The target is a CoA-binding domain-containing protein.

Target sequence: MRSAQQLLADANVIAVVGASREPYKPSHTVPLQMLRHGWRIIPVNPFVDEIFGVPTVPTLADLTEPVDLVTIFRPSRDAVEIVRQAAAIKAPAVWLQSGIASTEAKRIAEEAGMDYVQDRCMAVERAVAQLTKLP

Starting nanobody (VHH), numbered sequentially along the chain: DVQLVESGGGLVQAGGSLRLSCAASGFTISSVAVYWGRQAPGKGREWVSGIFAIGGSTYYADSVKGRFTISRDNAKNTLYLQMNNLKPEDTALYYCARPDENVWAKFYWGQGTQVTVSS

Modelled complex:
């Protein structure tokens, strides 16, 4: 089980489930910060076609490339289904953002061999560890 | 009740055209993203095209770009798919869908309309 900061250090491609166009929401600002520090970000949202200039995909099943990490900005009640979808695409890790936690989602992730993080802000962990993917 | 009812399918020769319709009820067609998907025999479902509420932008799968056009008529609460230069590989059950606002990654979708393209 990798730590949160080790997951970010290893990851280059991050799928963001529940990414938002609303510029002041964490589901926008956090992925944008990761993008600005050199991670490749794929927003997953069936309601809009583009977020921060990046084309969306409607669901995790619609990804056309492998991802290193699936992060989740959906309420805890949605987490179980999203973790099942992440397992189905063989994602190596899942990360539930601040305020999002589920004992059942954790169990499912661990049974599928995925690294699991919950209730942590990815942008904060990046900043604390001073990680970047920029040259 | 959210309902989506497709029509306009049929048998057509390769190179021909069809226009599919999706009559929506229980919601306003312009207020949410709506999609056309298809499922060929023995294959999984794939998204063909979508039209989005904000900005009215459109999406097309690479296999249909330049041949298919998605549109909507807000007065009739109806989504359309104009299909030109049809190919045998376009043969499928075509359905319209919209995302469920309450259950993430779930969609409301219709029963579909069959399109068969003969060589």
């Amino acid at each position: 089980m990798r730590s949160a900061q080790q997951l970010l250090a290893d990851a280059n491609v991050i799928a963001v489930v529940g990414a938002s166009r609303e510029p002041y929401k964490p589901s926008h600002t956090v992925p944008l910060q990761m993008l600005r520090h050199g991670w490749r970000i794929i927003p997953v949202n069936p309601f809009v076609d583009e977020i921060f200039g990046v084309p969306t995909v409607p669901t995790l099943a619609d990804l056309t490339e492998p991802v290193d990490l699936v992060t989740i900005f959906r309420p805890s009640r949605d987490a179980v289904e999203i973790v099942r979808q992440a397992a189905a695409i063989k994602a190596p890790a899942v990360w539930l953002q601040s305020g999002i936690a589920s004992t059942e989602a954790k169990r499912i992730a661990e049974e599928a061999g995925m690294d699991y993080v919950q209730d942590r802000c990815m942008a904060v962990e990046r900043a604390v560890a001073q990680l970047t993917k920029l040259p | 009740d959210v309902q989506l009812v497709e029509s306009g399918g049929g048998l057509v020769q390769a190179g021909g055209s069809l226009r599919l319709s999706c009559a929506a009820s229980g919601f306003t067609i312009s207020s949410v993203a709506v999609y056309w998907g298809r499922q060929a025999p023995g294959k999984g479902r794939e998204w063909v095209s979508g039209i989005f509420a904000i900005g009215g932008s459109t999406y097309y799968a690479d296999s249909v770009k330049g041949r298919f056009t998605i549109s909507r008529d807000n007065a009739k609460n109806t989504l359309y798919l104009q299909m030109n230069n049809l190919k045998p590989e376009d043969t499928a059950l075509y359905y319209c869908a919209r995302p469920d606002e309450n259950v993430w990654a779930k969609f409301y979708w219709g029963q579909g309309t069959q399109v068969t393209v003969s060589s």

Every gain or loss in binding described here is a computational estimate, and the structures too are computed rather than measured.

## Trial 1: F52Y

Q: What does F52Y, in the binder's CDR2 loop, do to the starting design?

A: The variant is predicted to bind far more weakly. F52 rests against target loop residues F47, V48 and D49, whereas the tyrosine variant has no reliable bound structure. Tyrosine adds only a hydroxyl, so the site may lack room or a polar partner for it. The starting design remains the current lead.

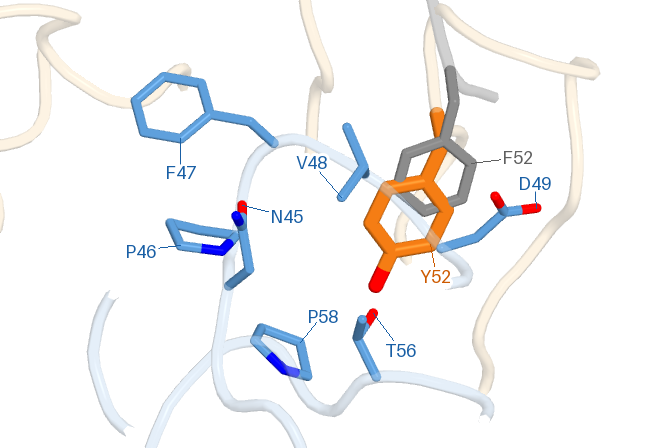
F52Y beside target P46, F47, V48 and D49, with the old side chain gray, the new one orange and target residues blue. Here and below, any dashes link polar atoms that lie close in one sampled model; the discussion ignores those that don't recur across predictions.

## Trial 2: Y35Q and F52Q

Q: How does the binder fare with two glutamines, Y35Q in CDR1 and F52Q in CDR2?

A: It is predicted to bind much more weakly, and neither substitution is kept. In the current lead, Y35 hydrogen-bonds to the backbone of target P46 and lies against target P58. The variant's contacts are uncertain, but flexible, polar glutamines plausibly cannot replace two broad rings. Either substitution could be responsible.

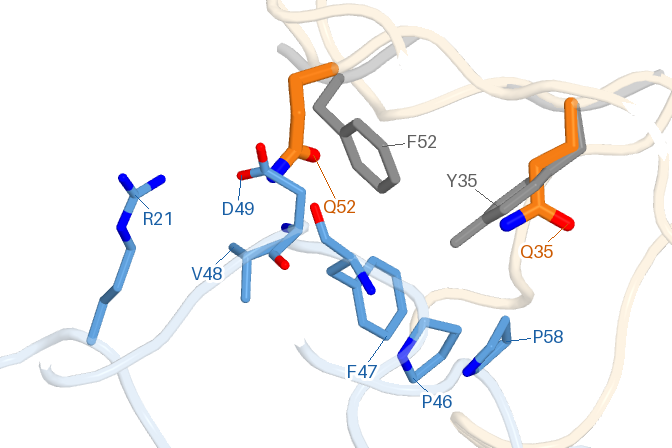
Y35Q and F52Q, overlaid on the earlier design's pose, near target P46, F47, D49 and P58.

## Trial 3: A53P

Q: What follows from placing a proline in CDR2 with A53P?

A: This design is predicted to bind more tightly and becomes the current lead. Neither alanine nor proline keeps a consistent contact with the target, so contacts do not explain the gain. Proline restricts backbone motion and might steady the loop that carries neighbouring F52.

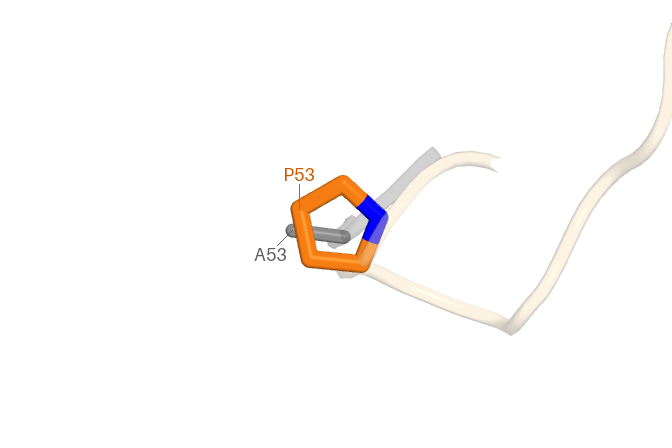
A53P, with no target residue near enough to be drawn.

## Trial 4: A33S and F52R

Q: What happens when A33S in CDR1 is paired with F52R in CDR2?

A: Predicted binding is far weaker, and the pair is dropped. Binder A33 and F52 both touch target F47 in the current lead; their replacements cannot be placed with confidence. A hydroxyl and a positive charge may suit that nonpolar ring poorly, even with acidic target D49 nearby.

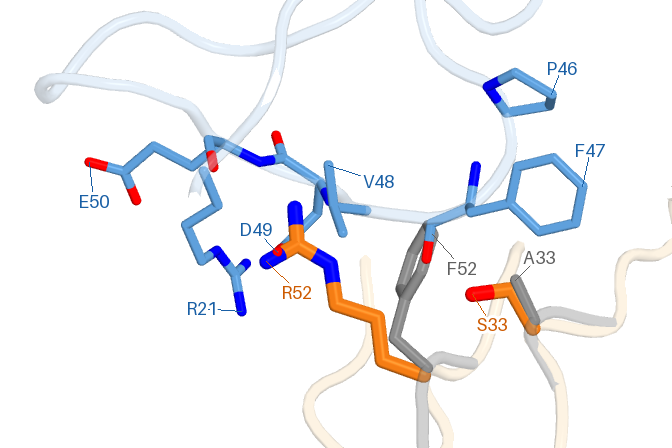
A33S and F52R, overlaid on the earlier pose, near target F47, V48, D49 and E50.

## Trial 5: Y35F

Q: What is the effect of Y35F, which removes a hydroxyl from CDR1?

A: The binder is predicted to bind far more weakly, so Y35 stays. Phenylalanine could in principle still lie against target P58, but its side chain cannot hydrogen-bond to the backbone of target P46. That bond therefore seems important, although the variant gives no dependable structure to inspect.

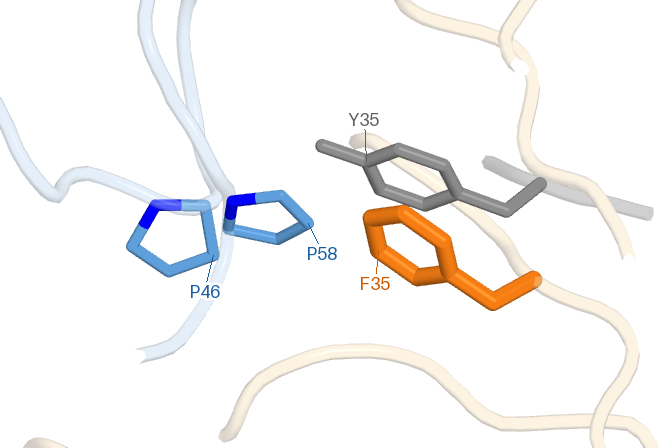
Y35F beside target P46 and P58.

## Trial 6: A33L and W104Y

Q: How does combining A33L in CDR1 with W104Y in CDR3 turn out?

A: The combination is predicted to bind much more weakly and is set aside. Binder W104 nestles among target V17, G18, N45, P46, F47, R74 and I82, a space tyrosine may fill incompletely. Leucine, meanwhile, may be too bulky where binder A33 meets target F47. The new arrangement is uncertain, and the two effects cannot be separated.

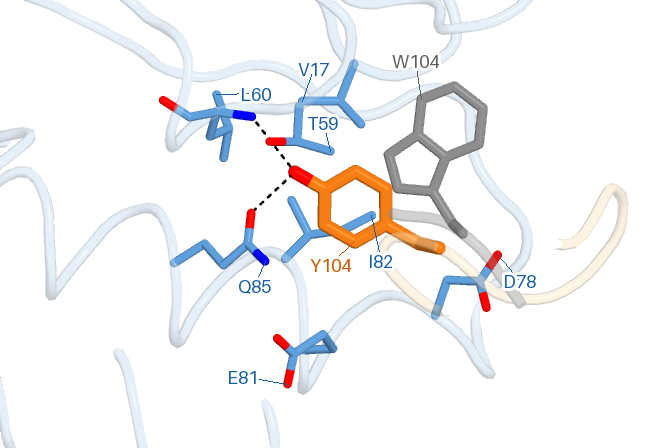
W104Y with target residues including V17, T59, E81 and I82.

## Trial 7: N102D

Q: What comes of turning an amide into an acid with N102D in CDR3?

A: The variant is predicted to bind more weakly, and N102 is retained. The asparagine only grazes target R77, and aspartate makes no lasting contact, despite having the opposite charge to arginine. So faint a contact explains little. The added charge might be unfavorable next to the binder's own E101.

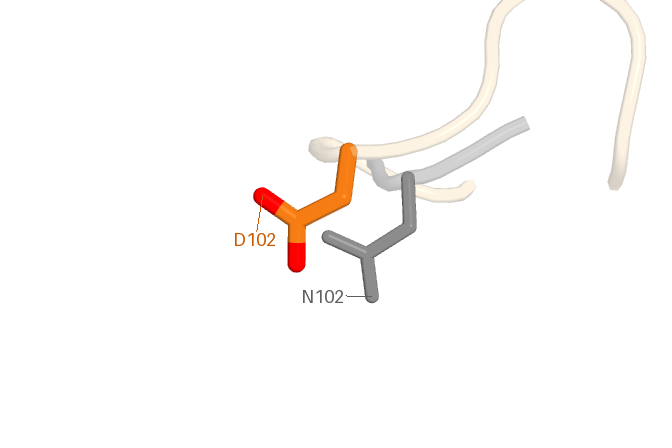
N102D, with no target residue within drawing range.

## Trial 8: F107L

Q: How does F107L, exchanging one hydrophobic CDR3 residue for another, affect the current lead?

A: Binding is predicted to become far weaker, so F107 stays. Its ring sits against target P46 and T59, while the leucine variant has no well-defined placement. A smaller, branched side chain probably cannot cover the same surface, suggesting that shape matters here as well as hydrophobicity.

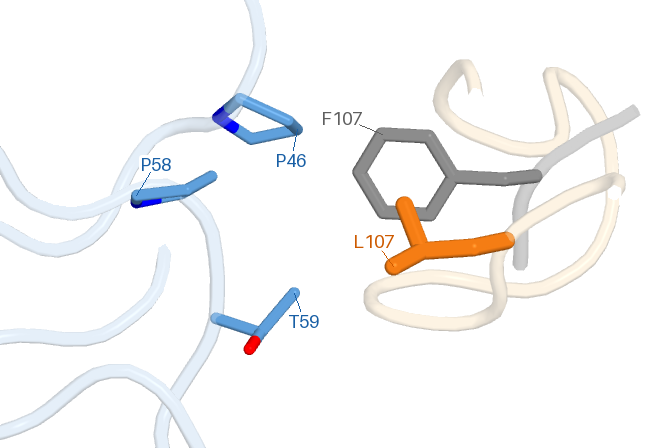
F107L beside target P46, P58 and T59.

## Trial 9: F52Y

Q: What does F52Y do now that the binder carries P53 next door?

A: Again the variant is predicted to bind much more weakly, and it is discarded. The fit of F52 against target F47, V48 and D49 gives way to an uncertain arrangement. Whatever proline does for CDR2, it does not appear to accommodate the extra hydroxyl.

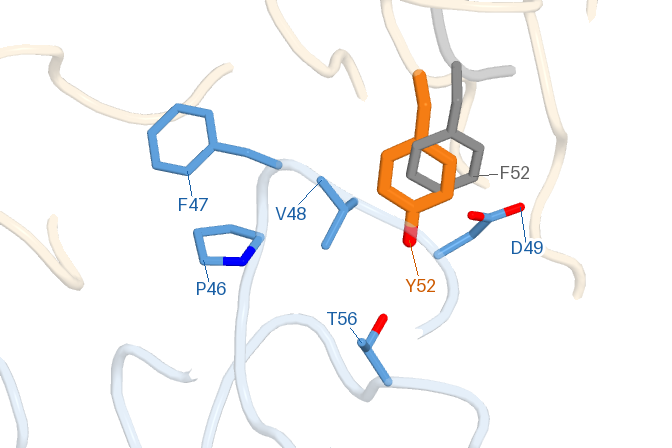
F52Y near target P46, F47, V48, D49 and T56.

## Trial 10: V32T and A105G

Q: What results from V32T in CDR1 together with A105G in CDR3?

A: The design is predicted to bind more tightly, and both substitutions join A53P in the current lead. V32 leans on target F47, which the more polar T32 only brushes. A105 lightly touches target Q85, and G105 skims both Q85 and T59.

Elsewhere, binder K106 gains a salt bridge to E81 in a target helix. Glycine's flexibility may let the adjacent lysine reach that partner, but neither substitution is tested alone, so the credit belongs to the pair.

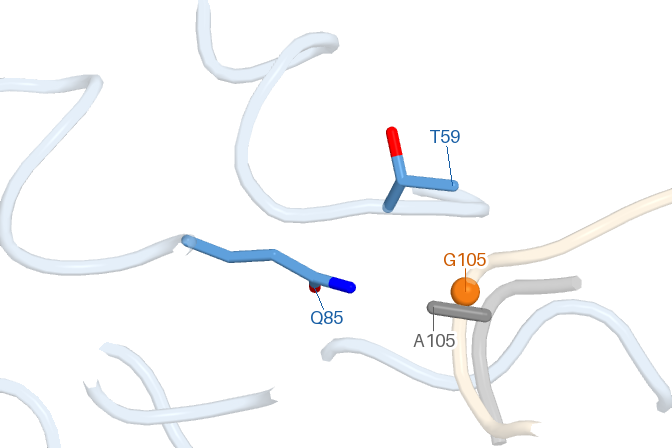
A105G beside target T59 and Q85.

## Trial 11: F52M and G105R

Q: How does the current lead respond to F52M in CDR2 plus G105R in CDR3?

A: With these it is predicted to bind far more weakly, so neither is adopted. No trustworthy bound arrangement emerges. Methionine is hydrophobic but lacks the flat ring that F52 presents to target F47, and arginine adds bulk and charge near target T59 and Q85. Either could account for the loss.

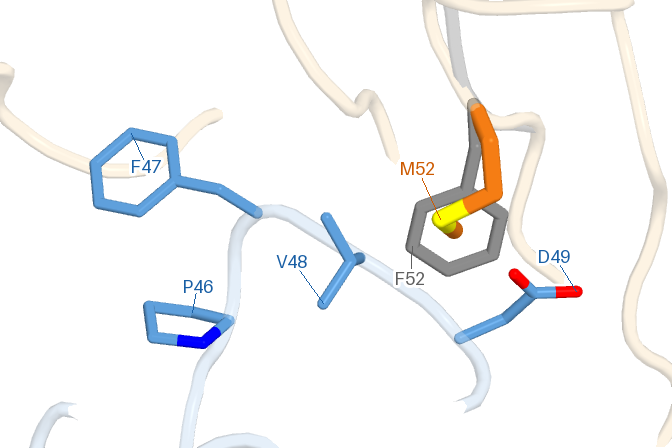
F52M, overlaid on the earlier pose, beside target P46, F47, V48 and D49.

## Trial 12: A33S and F52R

Q: What do A33S and F52R do in a binder that now has T32 and G105?

A: As before, this pair is predicted to bind much more weakly and is left behind. The contacts of binder A33 and F52 with target F47 have no reliable counterpart in the variant. The nonpolar surface facing that ring still seems to matter.

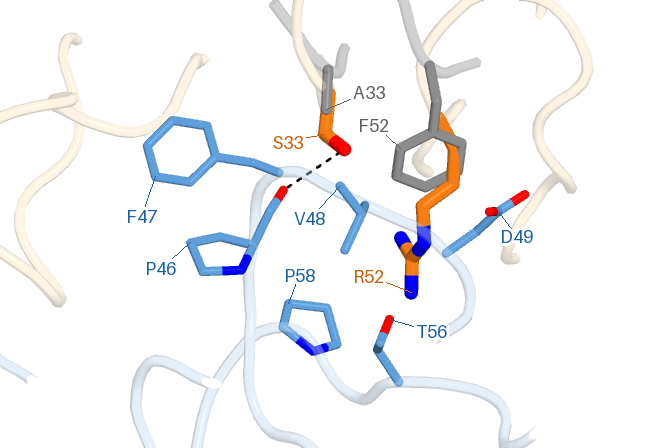
A33S and F52R near target P46, F47, V48 and D49.

## Trial 13: W104Q

Q: What happens with W104Q alone in CDR3?

A: The binder is predicted to bind far more weakly, and W104 is kept. Tryptophan's large double ring reaches target V17 in a strand, I82 in a helix and the N45 to F47 loop segment. Glutamine's position is uncertain, but it probably offers too little nonpolar surface to span them.

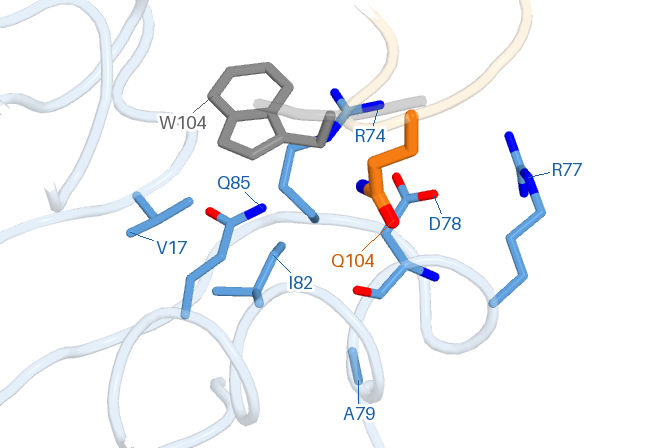
W104Q, overlaid on the earlier pose, near target V17, R74, D78 and I82.

## Trial 14: S57N and W104Q

Q: What if S57N in CDR2 accompanies W104Q?

A: This variant is also predicted to bind much more weakly than the current lead, which is unchanged. Binder S57 hydrogen-bonds to target D49, and the variant's structure is too doubtful to show whether asparagine does likewise. W104Q alone is enough for a large loss, so little can be concluded about S57N.

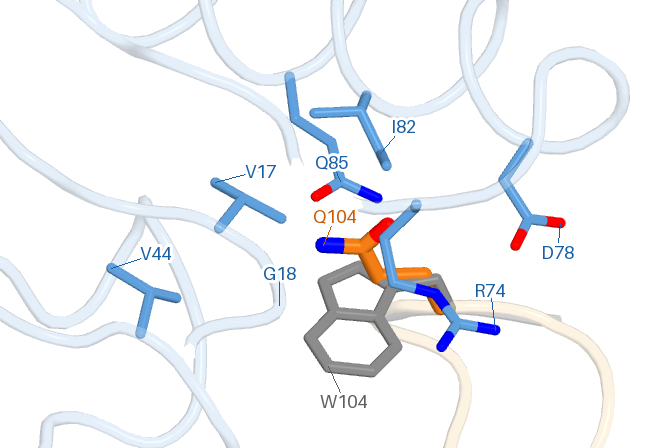
W104Q, overlaid on the earlier pose, near target V17, G18, R74 and I82.

## Trial 15: F52Y

Q: How does F52Y fare with binder T32, P53 and G105 all present?

A: Once more it is predicted to bind far more weakly, and F52 stays against target F47, V48 and D49. Tyrosine yields no convincing placement in any of these backgrounds, which suggests a local preference for the unmodified ring.

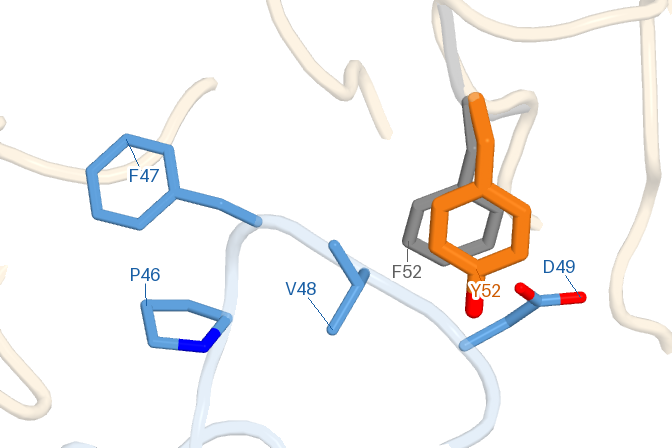
F52Y, overlaid on the earlier pose, beside target P46, F47, V48 and D49.

## Trial 16: P99L

Q: What does replacing a CDR3 proline through P99L bring?

A: Predicted binding weakens sharply, so P99 remains. Its compact ring fits against target P46 and F47, whereas leucine's contacts cannot be established. Leucine may crowd those residues, loosen the backbone at the start of CDR3, or both.

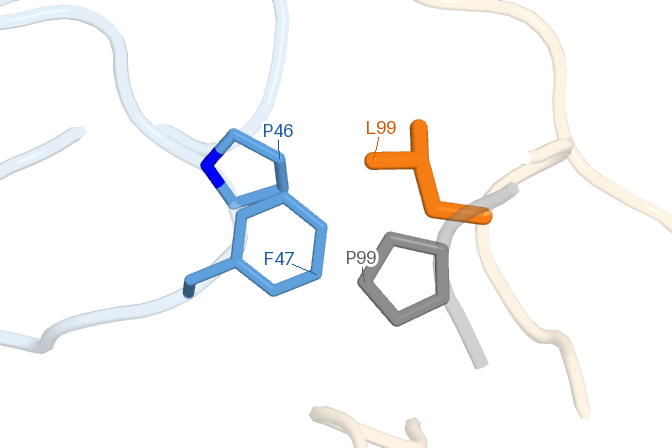
P99L beside target P46 and F47.

## Trial 17: Y35L

Q: What is the outcome of Y35L in CDR1?

A: The variant is predicted to bind much more weakly and is not kept. Its placement is unresolved, but leucine has neither the ring that meets target P58 nor a hydroxyl for the backbone of target P46. Together with Y35F, this suggests that hydrophobicity alone is insufficient here.

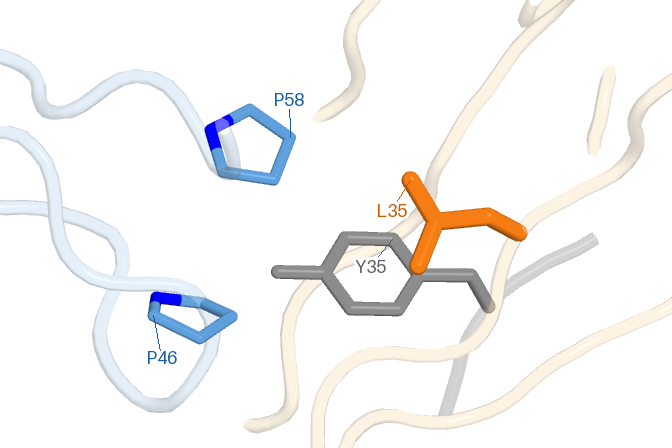
Y35L beside target P46 and P58.

## The resulting design

The best design overall carries V32T, A53P and A105G. It is predicted to bind far more tightly than the start, and its interface is modelled with moderate confidence.

Final sequence: DVQLVESGGGLVQAGGSLRLSCAASGFTISSTAVYWGRQAPGKGREWVSGIFPIGGSTYYADSVKGRFTISRDNAKNTLYLQMNNLKPEDTALYYCARPDENVWGKFYWGQGTQVTVSS

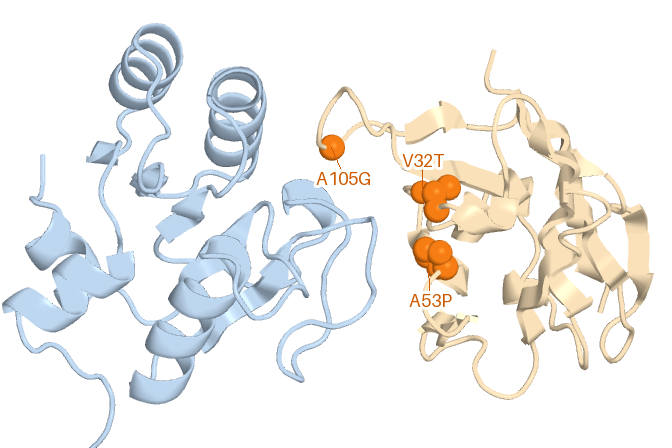
The final complex, with the target pale blue, the binder pale orange and the side chains that differ from the start as orange spheres.

## What this target wants

The predictions favor a binder that closely surrounds the target's P46 and F47 loop with rings. On the binder, that means phenylalanine at 52 and 107, tryptophan at 104 reaching toward target V17 and I82, proline at 99, and tyrosine at 35 with its hydrogen bond to the target backbone. Small A33 and E101 also meet target F47, though neither is tested alone.

Polar contacts complete the modelled interface: binder W47 with target D62, binder S57 with target D49, and binder K106 with target E81. Their individual worth is untested. The predicted gains come from positions at or beyond the edge of the interface, with proline at 53 and the pairing of threonine at 32 with glycine at 105.

The predictions argue against aspartate at binder position 102 and against trading the central rings for flexible side chains. Even substitutions that look conservative, such as adding a hydroxyl at 52 or removing one at 35, carry a large predicted cost.